Student: The target is a putative gamma-glutamylcyclotransferase from Deinococcus, with this sequence: MTVPVAVPGIGPLTTVFVYGTLMPGERNAGVAARGGTFTAQPATLRGHRLLHLTPEAYPAVIPGIAQDFVLGHALTYTPADWHAALPFLDALEGTEETPPLYTREQVELDVEGGQLLPAWVYLYARADRLEQPGADAIASGDWREAPDRMRPRPSDR

The starting nanobody, numbered sequentially, is: EVQLVESGGGLVQPGGSLRLSCAASGSISSINIMAWYRQAPGKGRELVAGIIRGRSPIYADSVKGRFTISRDNAKNTLYLQMNSLRPEDTAVYYCAFFSKREPHDDVEEYWGQGTLVTVSS

Here is the predicted structure of the unmutated complex.
């Protein structure tokens, strides 16, 4: 039995924390906009670890210790767009695969001014994969340090 | 590669109906999301409706209950049935297909050229 996370105040559940391929400037950034209109701001997710998966070339974020953190962006969709954006993002993150690739969870983000911003995040769901080679911590919390994140698109497969 | 061609736009009075079609050529086996977008003059392109593999169709709040998205796999064609049309539905409507999500792949986007829908008295 899991207890729902209690979040102070009513956060806009229209916010998602992106820390990998959906970040501004990364290979799938344009796809985030296809789900709807949003504003973006830098944000930090504390208490979580950032890993890079090789050869997959995408990140995994999982719960960690209090000192762990992940750097990224909070994307806040307009309320009008959110109902369509959410299942769009879920589909792209593989949440309905068996087993799921990522699961969507509620978290609190640190944003400018020391404020806490409630948000959704996609956490990596395949624990067995993390026990295999090619799951390497990125201590800086910044996935942009991953060496192969800008891999050429495999258009000929 | 996927090529998309929309049709079915036109001029219609408020309260009327139109059915948009999007004919796809090429292999669509890798496509995860098939969607209609629209763009009114001076505005950004917005999602109208989508079919997501393995899920119920999704709709923008502004069209829910009035528009129905569907597809015919035998004809590789995506449809948008638009009923109870309003002047604010006036826009160029675009068909868009997005690749199946793969752990190692970029997401590929395929877009049609658009079809104009004008709703006016």

Tutor: All structures and binding effects here come from computer prediction, not laboratory measurement.

Student: The first round is I58P. The binder's I58, in CDR2, rests against the target's A84 and P87. What happens?

Tutor: Predicted binding is reduced, and the complex cannot be modelled reliably. Proline may fit this helical patch poorly or distort the binder's backbone.

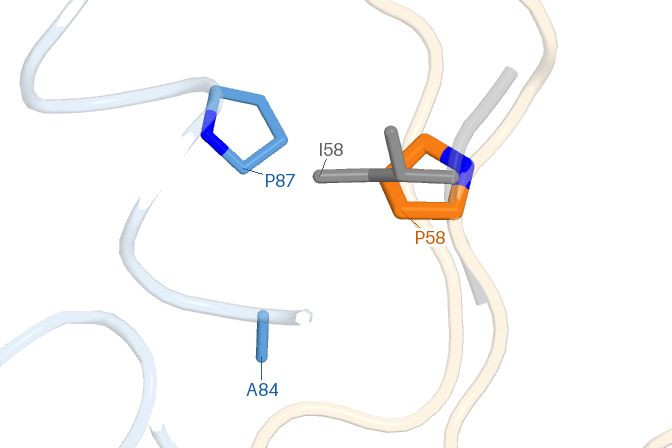
I58P near target A84 and P87, with the old side chain gray, the new one orange and target residues blue. In every panel, a dashed line is a polar contact in that particular model; the description keeps to bonds found in a majority of the models.

Student: What about I58L, facing the same two residues?

Tutor: Computed binding goes down, again with an uncertain placement. Leucine is similarly hydrophobic but branches farther out, so shape probably matters.

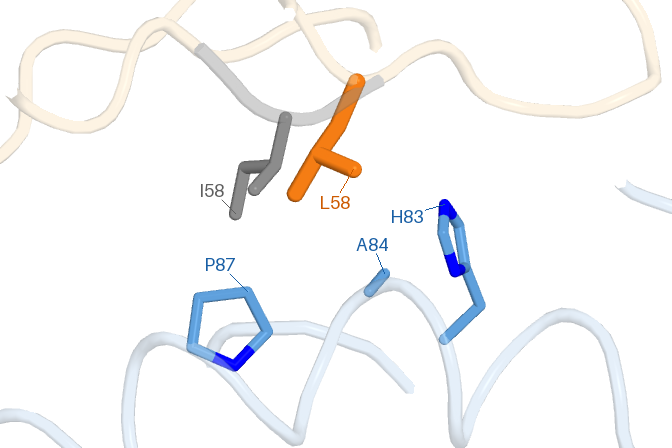
I58L beside target H83, A84 and P87.

Student: In CDR3, H104 only grazes the target's E56 and Y58. What does H104Q do?

Tutor: It is predicted to be neutral. Glutamine settles against the target's Y58, apparently adding little, so we keep histidine.

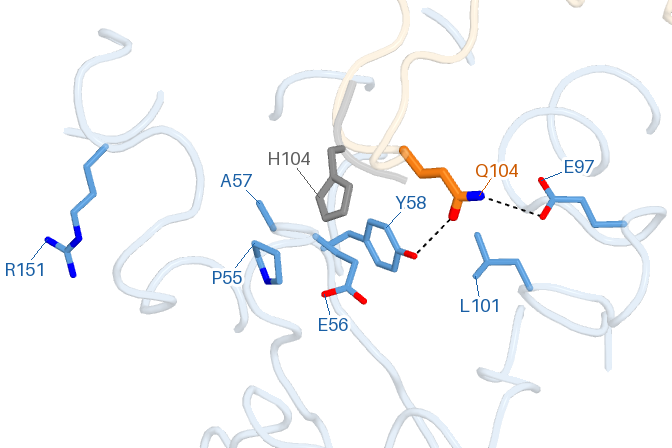
H104Q with nearby target residues, including E56 and Y58.

Student: R55 in CDR2 lies against the target's E96 and forms a salt bridge with it. And R55H?

Tutor: That is expected to be a weaker binder. No dependable binding geometry emerges, so the cause is unclear.

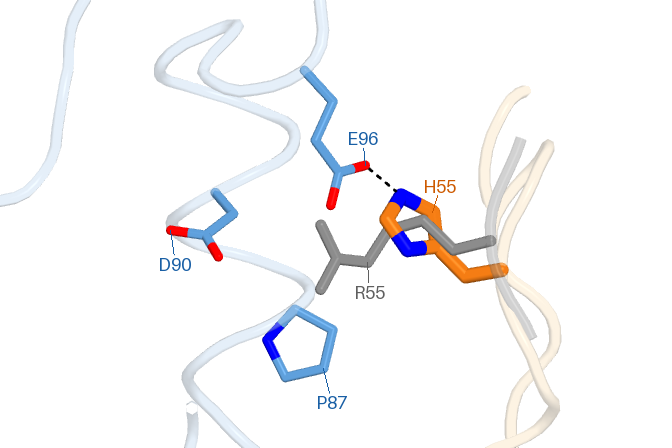
R55H near target P87, D90 and E96.

Student: Y59F changes a CDR2 residue with no consistent target contact. Does it matter?

Tutor: Predicted binding is unchanged. Phenylalanine also stays clear of the target, so the hydroxyl seems unimportant. Tyrosine remains.

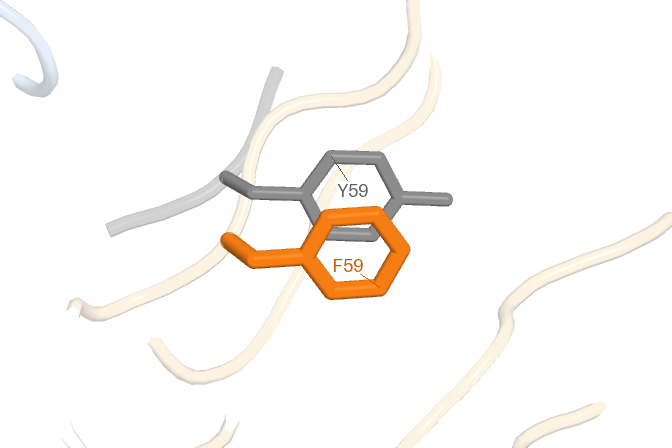
Y59F, with no target residue close enough to draw.

Student: E109 in CDR3 leans on the target's R34 in a salt bridge. How does E109L fare?

Tutor: It is predicted to be deleterious, and the binder's position becomes uncertain. Leucine cannot pair with arginine's charge, which may explain this.

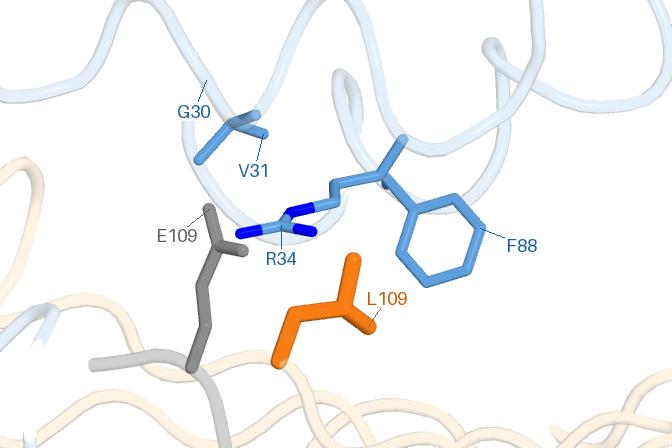
E109L beside target G30, V31, R34 and F88.

Student: K100, also in CDR3, makes no lasting contact with the target. What about K100F?

Tutor: Computed binding goes up sharply, making this the best design so far. The ring meets the target's A91 and L92. The binder's P103 also gains contacts with target G94 and E97, and the backbone of its D105 hydrogen-bonds to target N28. Covering a hydrophobic patch probably helps seat the whole loop.

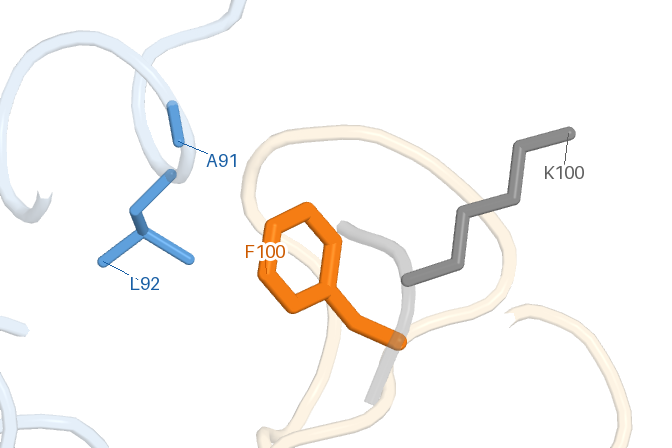
K100F beside target A91 and L92.

Student: With F100 in place, R55 still pairs with the target's E96. What follows from R55N?

Tutor: Predicted binding holds steady, so we keep arginine. Asparagine makes no stable contact, while the target's F88 gains the binder's I58 and loses its F98. The salt bridge appears dispensable here.

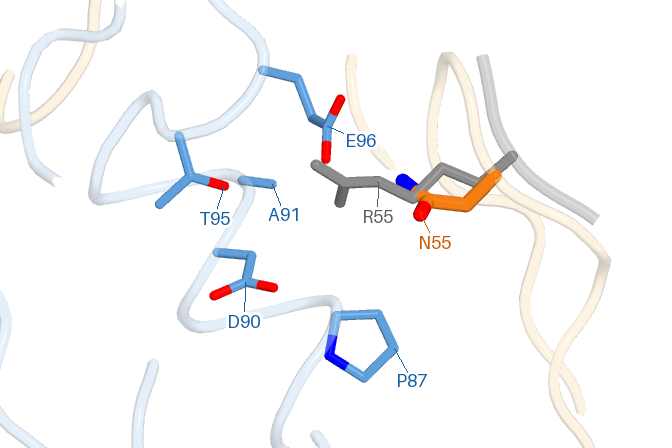
R55N near target residues including P87 and E96.

Student: I33 in CDR1 touches the target's F88. And I33T?

Tutor: The mutation is predicted to be neutral and is not kept. Threonine still reaches F88, as the binder's I52 and I58 now do. H104 meets target T21, while E109 loses its close packing with target R34. A compact, branched side chain seems sufficient.

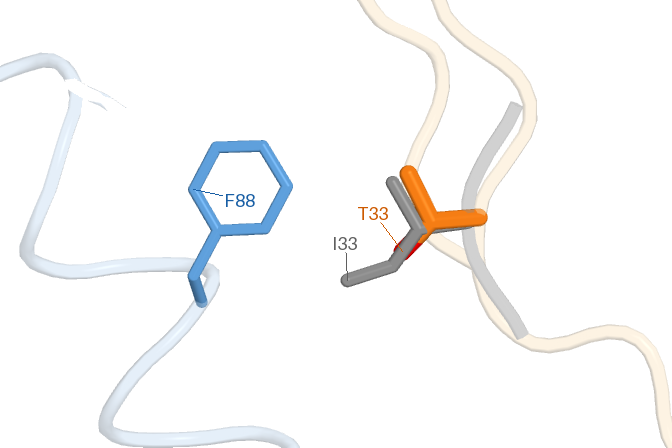
I33T beside target F88.

Student: What does E109V do, replacing the glutamate paired with the target's R34?

Tutor: Computed binding goes down. Valine is short and uncharged and holds no contact, which again suggests that the salt bridge matters.

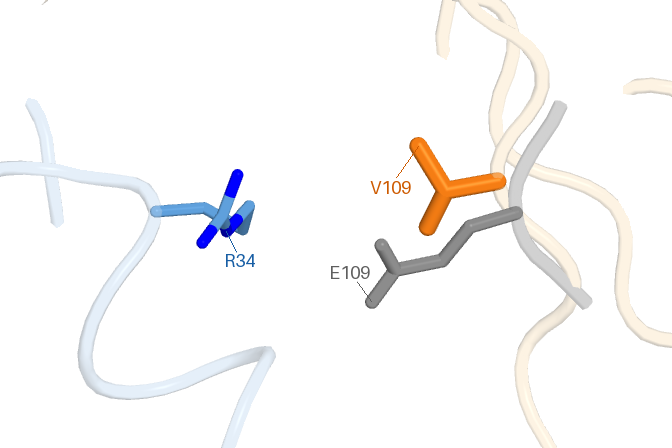
E109V near target R34.

Student: How about R55K, at the salt bridge to the target's E96?

Tutor: Predicted binding is about the same. Lysine preserves the bridge, though asparagine does as well without it, so the charge probably contributes little. Arginine stays.

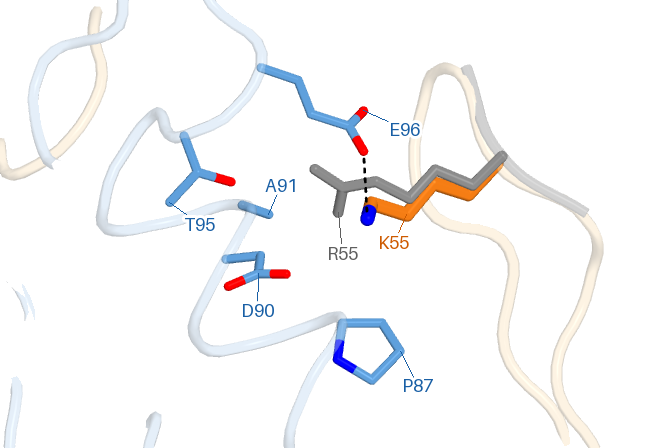
R55K near target residues including D90 and E96.

Student: I33R replaces the isoleucine against the target's F88. What is the result?

Tutor: It is expected to be a weaker binder. Arginine still touches F88, and I52 joins it, but the binder's Y37, L47 and I58 lose packing with target R34, F88 and P87 respectively, with I58 moving to A84. A long, charged side chain may disturb this hydrophobic cluster.

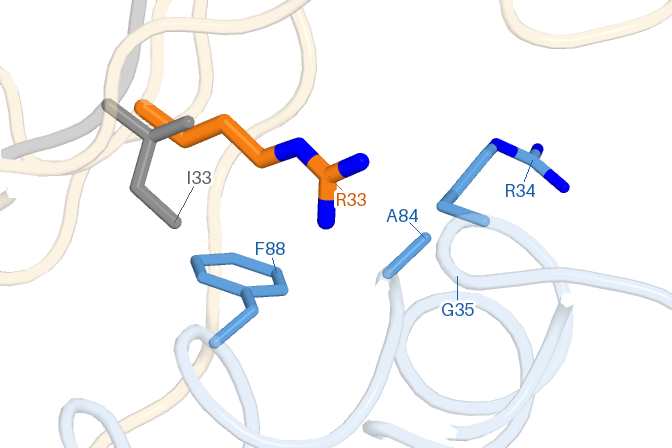
I33R among target R34, G35, A84 and F88.

Student: And E109Q, at the salt bridge with the target's R34?

Tutor: Predicted binding is reduced. Glutamine only brushes R34. It has nearly glutamate's shape without the charge, so this is the clearest sign that the charge counts.

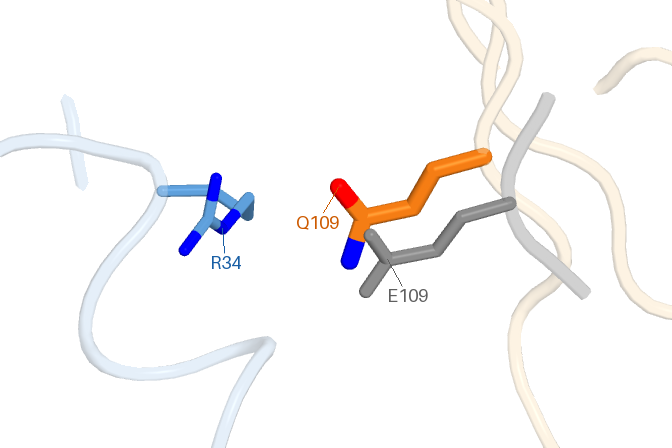
E109Q near target R34.

Student: D106 in CDR3 forms a salt bridge with the target's R27. What does D106P do?

Tutor: Predicted binding is improved, and this becomes the best design so far. Proline nestles against target R27 and R153. The backbone of the binder's H104 gains a hydrogen bond to target N28, and R55 reaches target P87. Snug contact and a stiffer loop may outweigh the lost bridge.

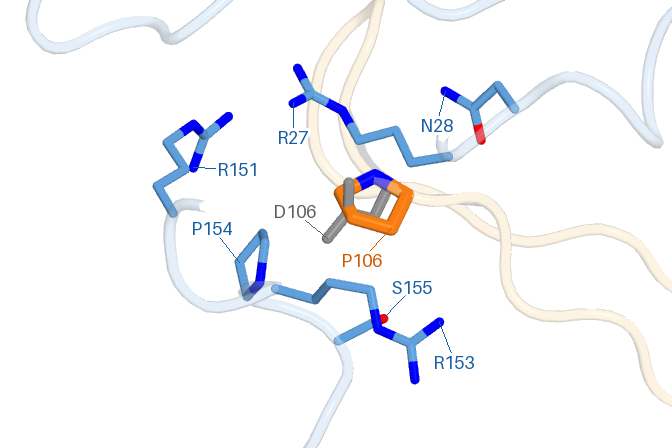
D106P near target residues including R27, N28 and R153.

Student: F98 in CDR3 sits against the target's R34 and F88. Adding F98I?

Tutor: Computed binding goes up, and I98 joins F100 and P106 in the best design so far. Isoleucine touches only R34, while the binder's I52 gains target F88 and I58 leaves target P87. Removing the ring may let the surfaces settle together, though the contacts alone don't establish that.

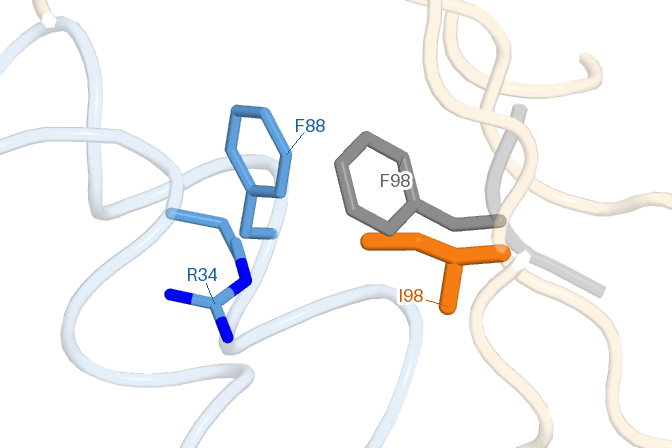
F98I beside target R34 and F88.

Student: The binder's I58 now rests on the target's F88. What about I58N?

Tutor: It is predicted to be deleterious. Asparagine merely skims target H83, A84 and P87. Together with proline and leucine, this suggests that both isoleucine's hydrophobicity and its shape matter.

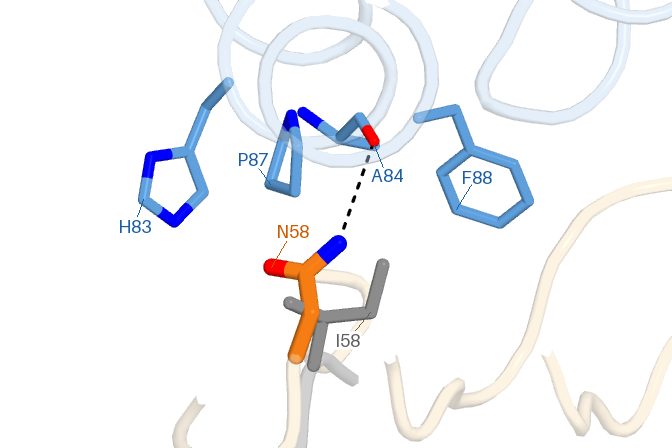
I58N near target H83, A84, P87 and F88.

Student: I98 touches the target's R34. How does I98V compare?

Tutor: It is expected to be a much weaker binder. Valine, just one carbon smaller, has no stable target contact and is probably too short to reach R34.

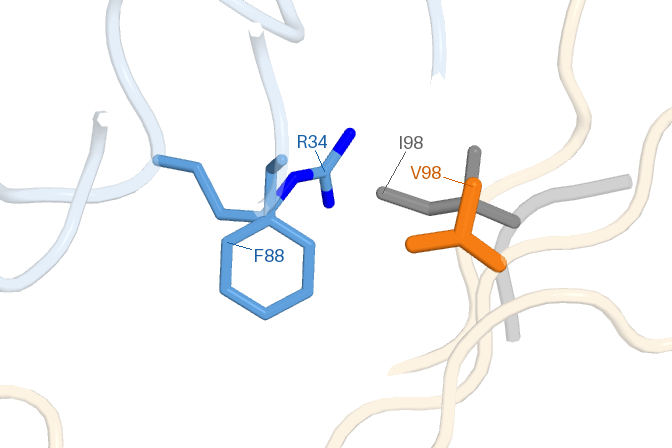
I98V near target R34 and F88.

Student: F100 covers the target's A91 and L92. What happens with F100R?

Tutor: Computed binding goes down steeply. Arginine hydrogen-bonds to both residues' backbones and touches L92. However, the binder's I98 loses target R34, and P103 trades target G94 and E97 for Y58. Lysine also fares far worse than phenylalanine in the predictions, so this patch seems to favor a hydrophobic ring over a positive charge.

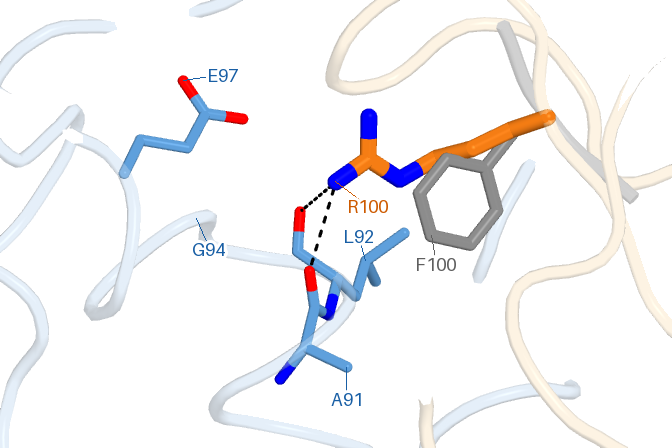
F100R near target A91, L92, G94 and E97.

Student: Which design is best overall?

Tutor: The one carrying F98I/K100F/D106P, with a confidently modelled interface and much stronger predicted binding than the start: EVQLVESGGGLVQPGGSLRLSCAASGSISSINIMAWYRQAPGKGRELVAGIIRGRSPIYADSVKGRFTISRDNAKNTLYLQMNSLRPEDTAVYYCAFISFREPHDPVEEYWGQGTLVTVSS

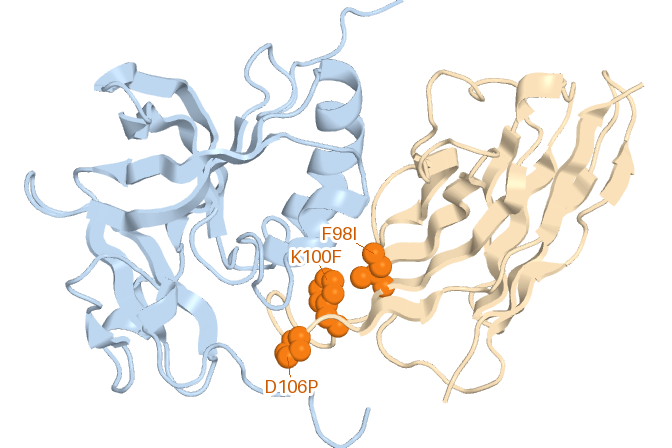
The final complex, with the target pale blue, the binder pale orange and the changed side chains as orange spheres.

Student: So what does this target want from a binder?

Tutor: The predictions favor hydrophobic contact along the target's helix from P87 to L92. That means phenylalanine at binder position 100 against A91 and L92, and isoleucine at 58 against F88, alongside I33, L47 and I52. At the target's R34, they favor isoleucine at binder position 98 and negatively charged glutamate at 109, with the framework's Y37 hydrogen-bonding to the target backbone.

In CDR3 they also favor proline at 106, against target R27 and R153. The binder's H104, D105 and V107 form backbone hydrogen bonds to target N28, and H104 ends up bonded to target T21 and E93 too, so its early tolerance of glutamine may no longer hold.

The predictions argue against arginine at 33, positive charge at 100, valine at 98, uncharged residues at 109, and proline, leucine or asparagine at 58. Position 55 accepts lysine or asparagine, though histidine fares worse in the starting design. Salt bridges therefore need individual judgment: the one to target R34 appears important, while those to E96 and R27 appear replaceable.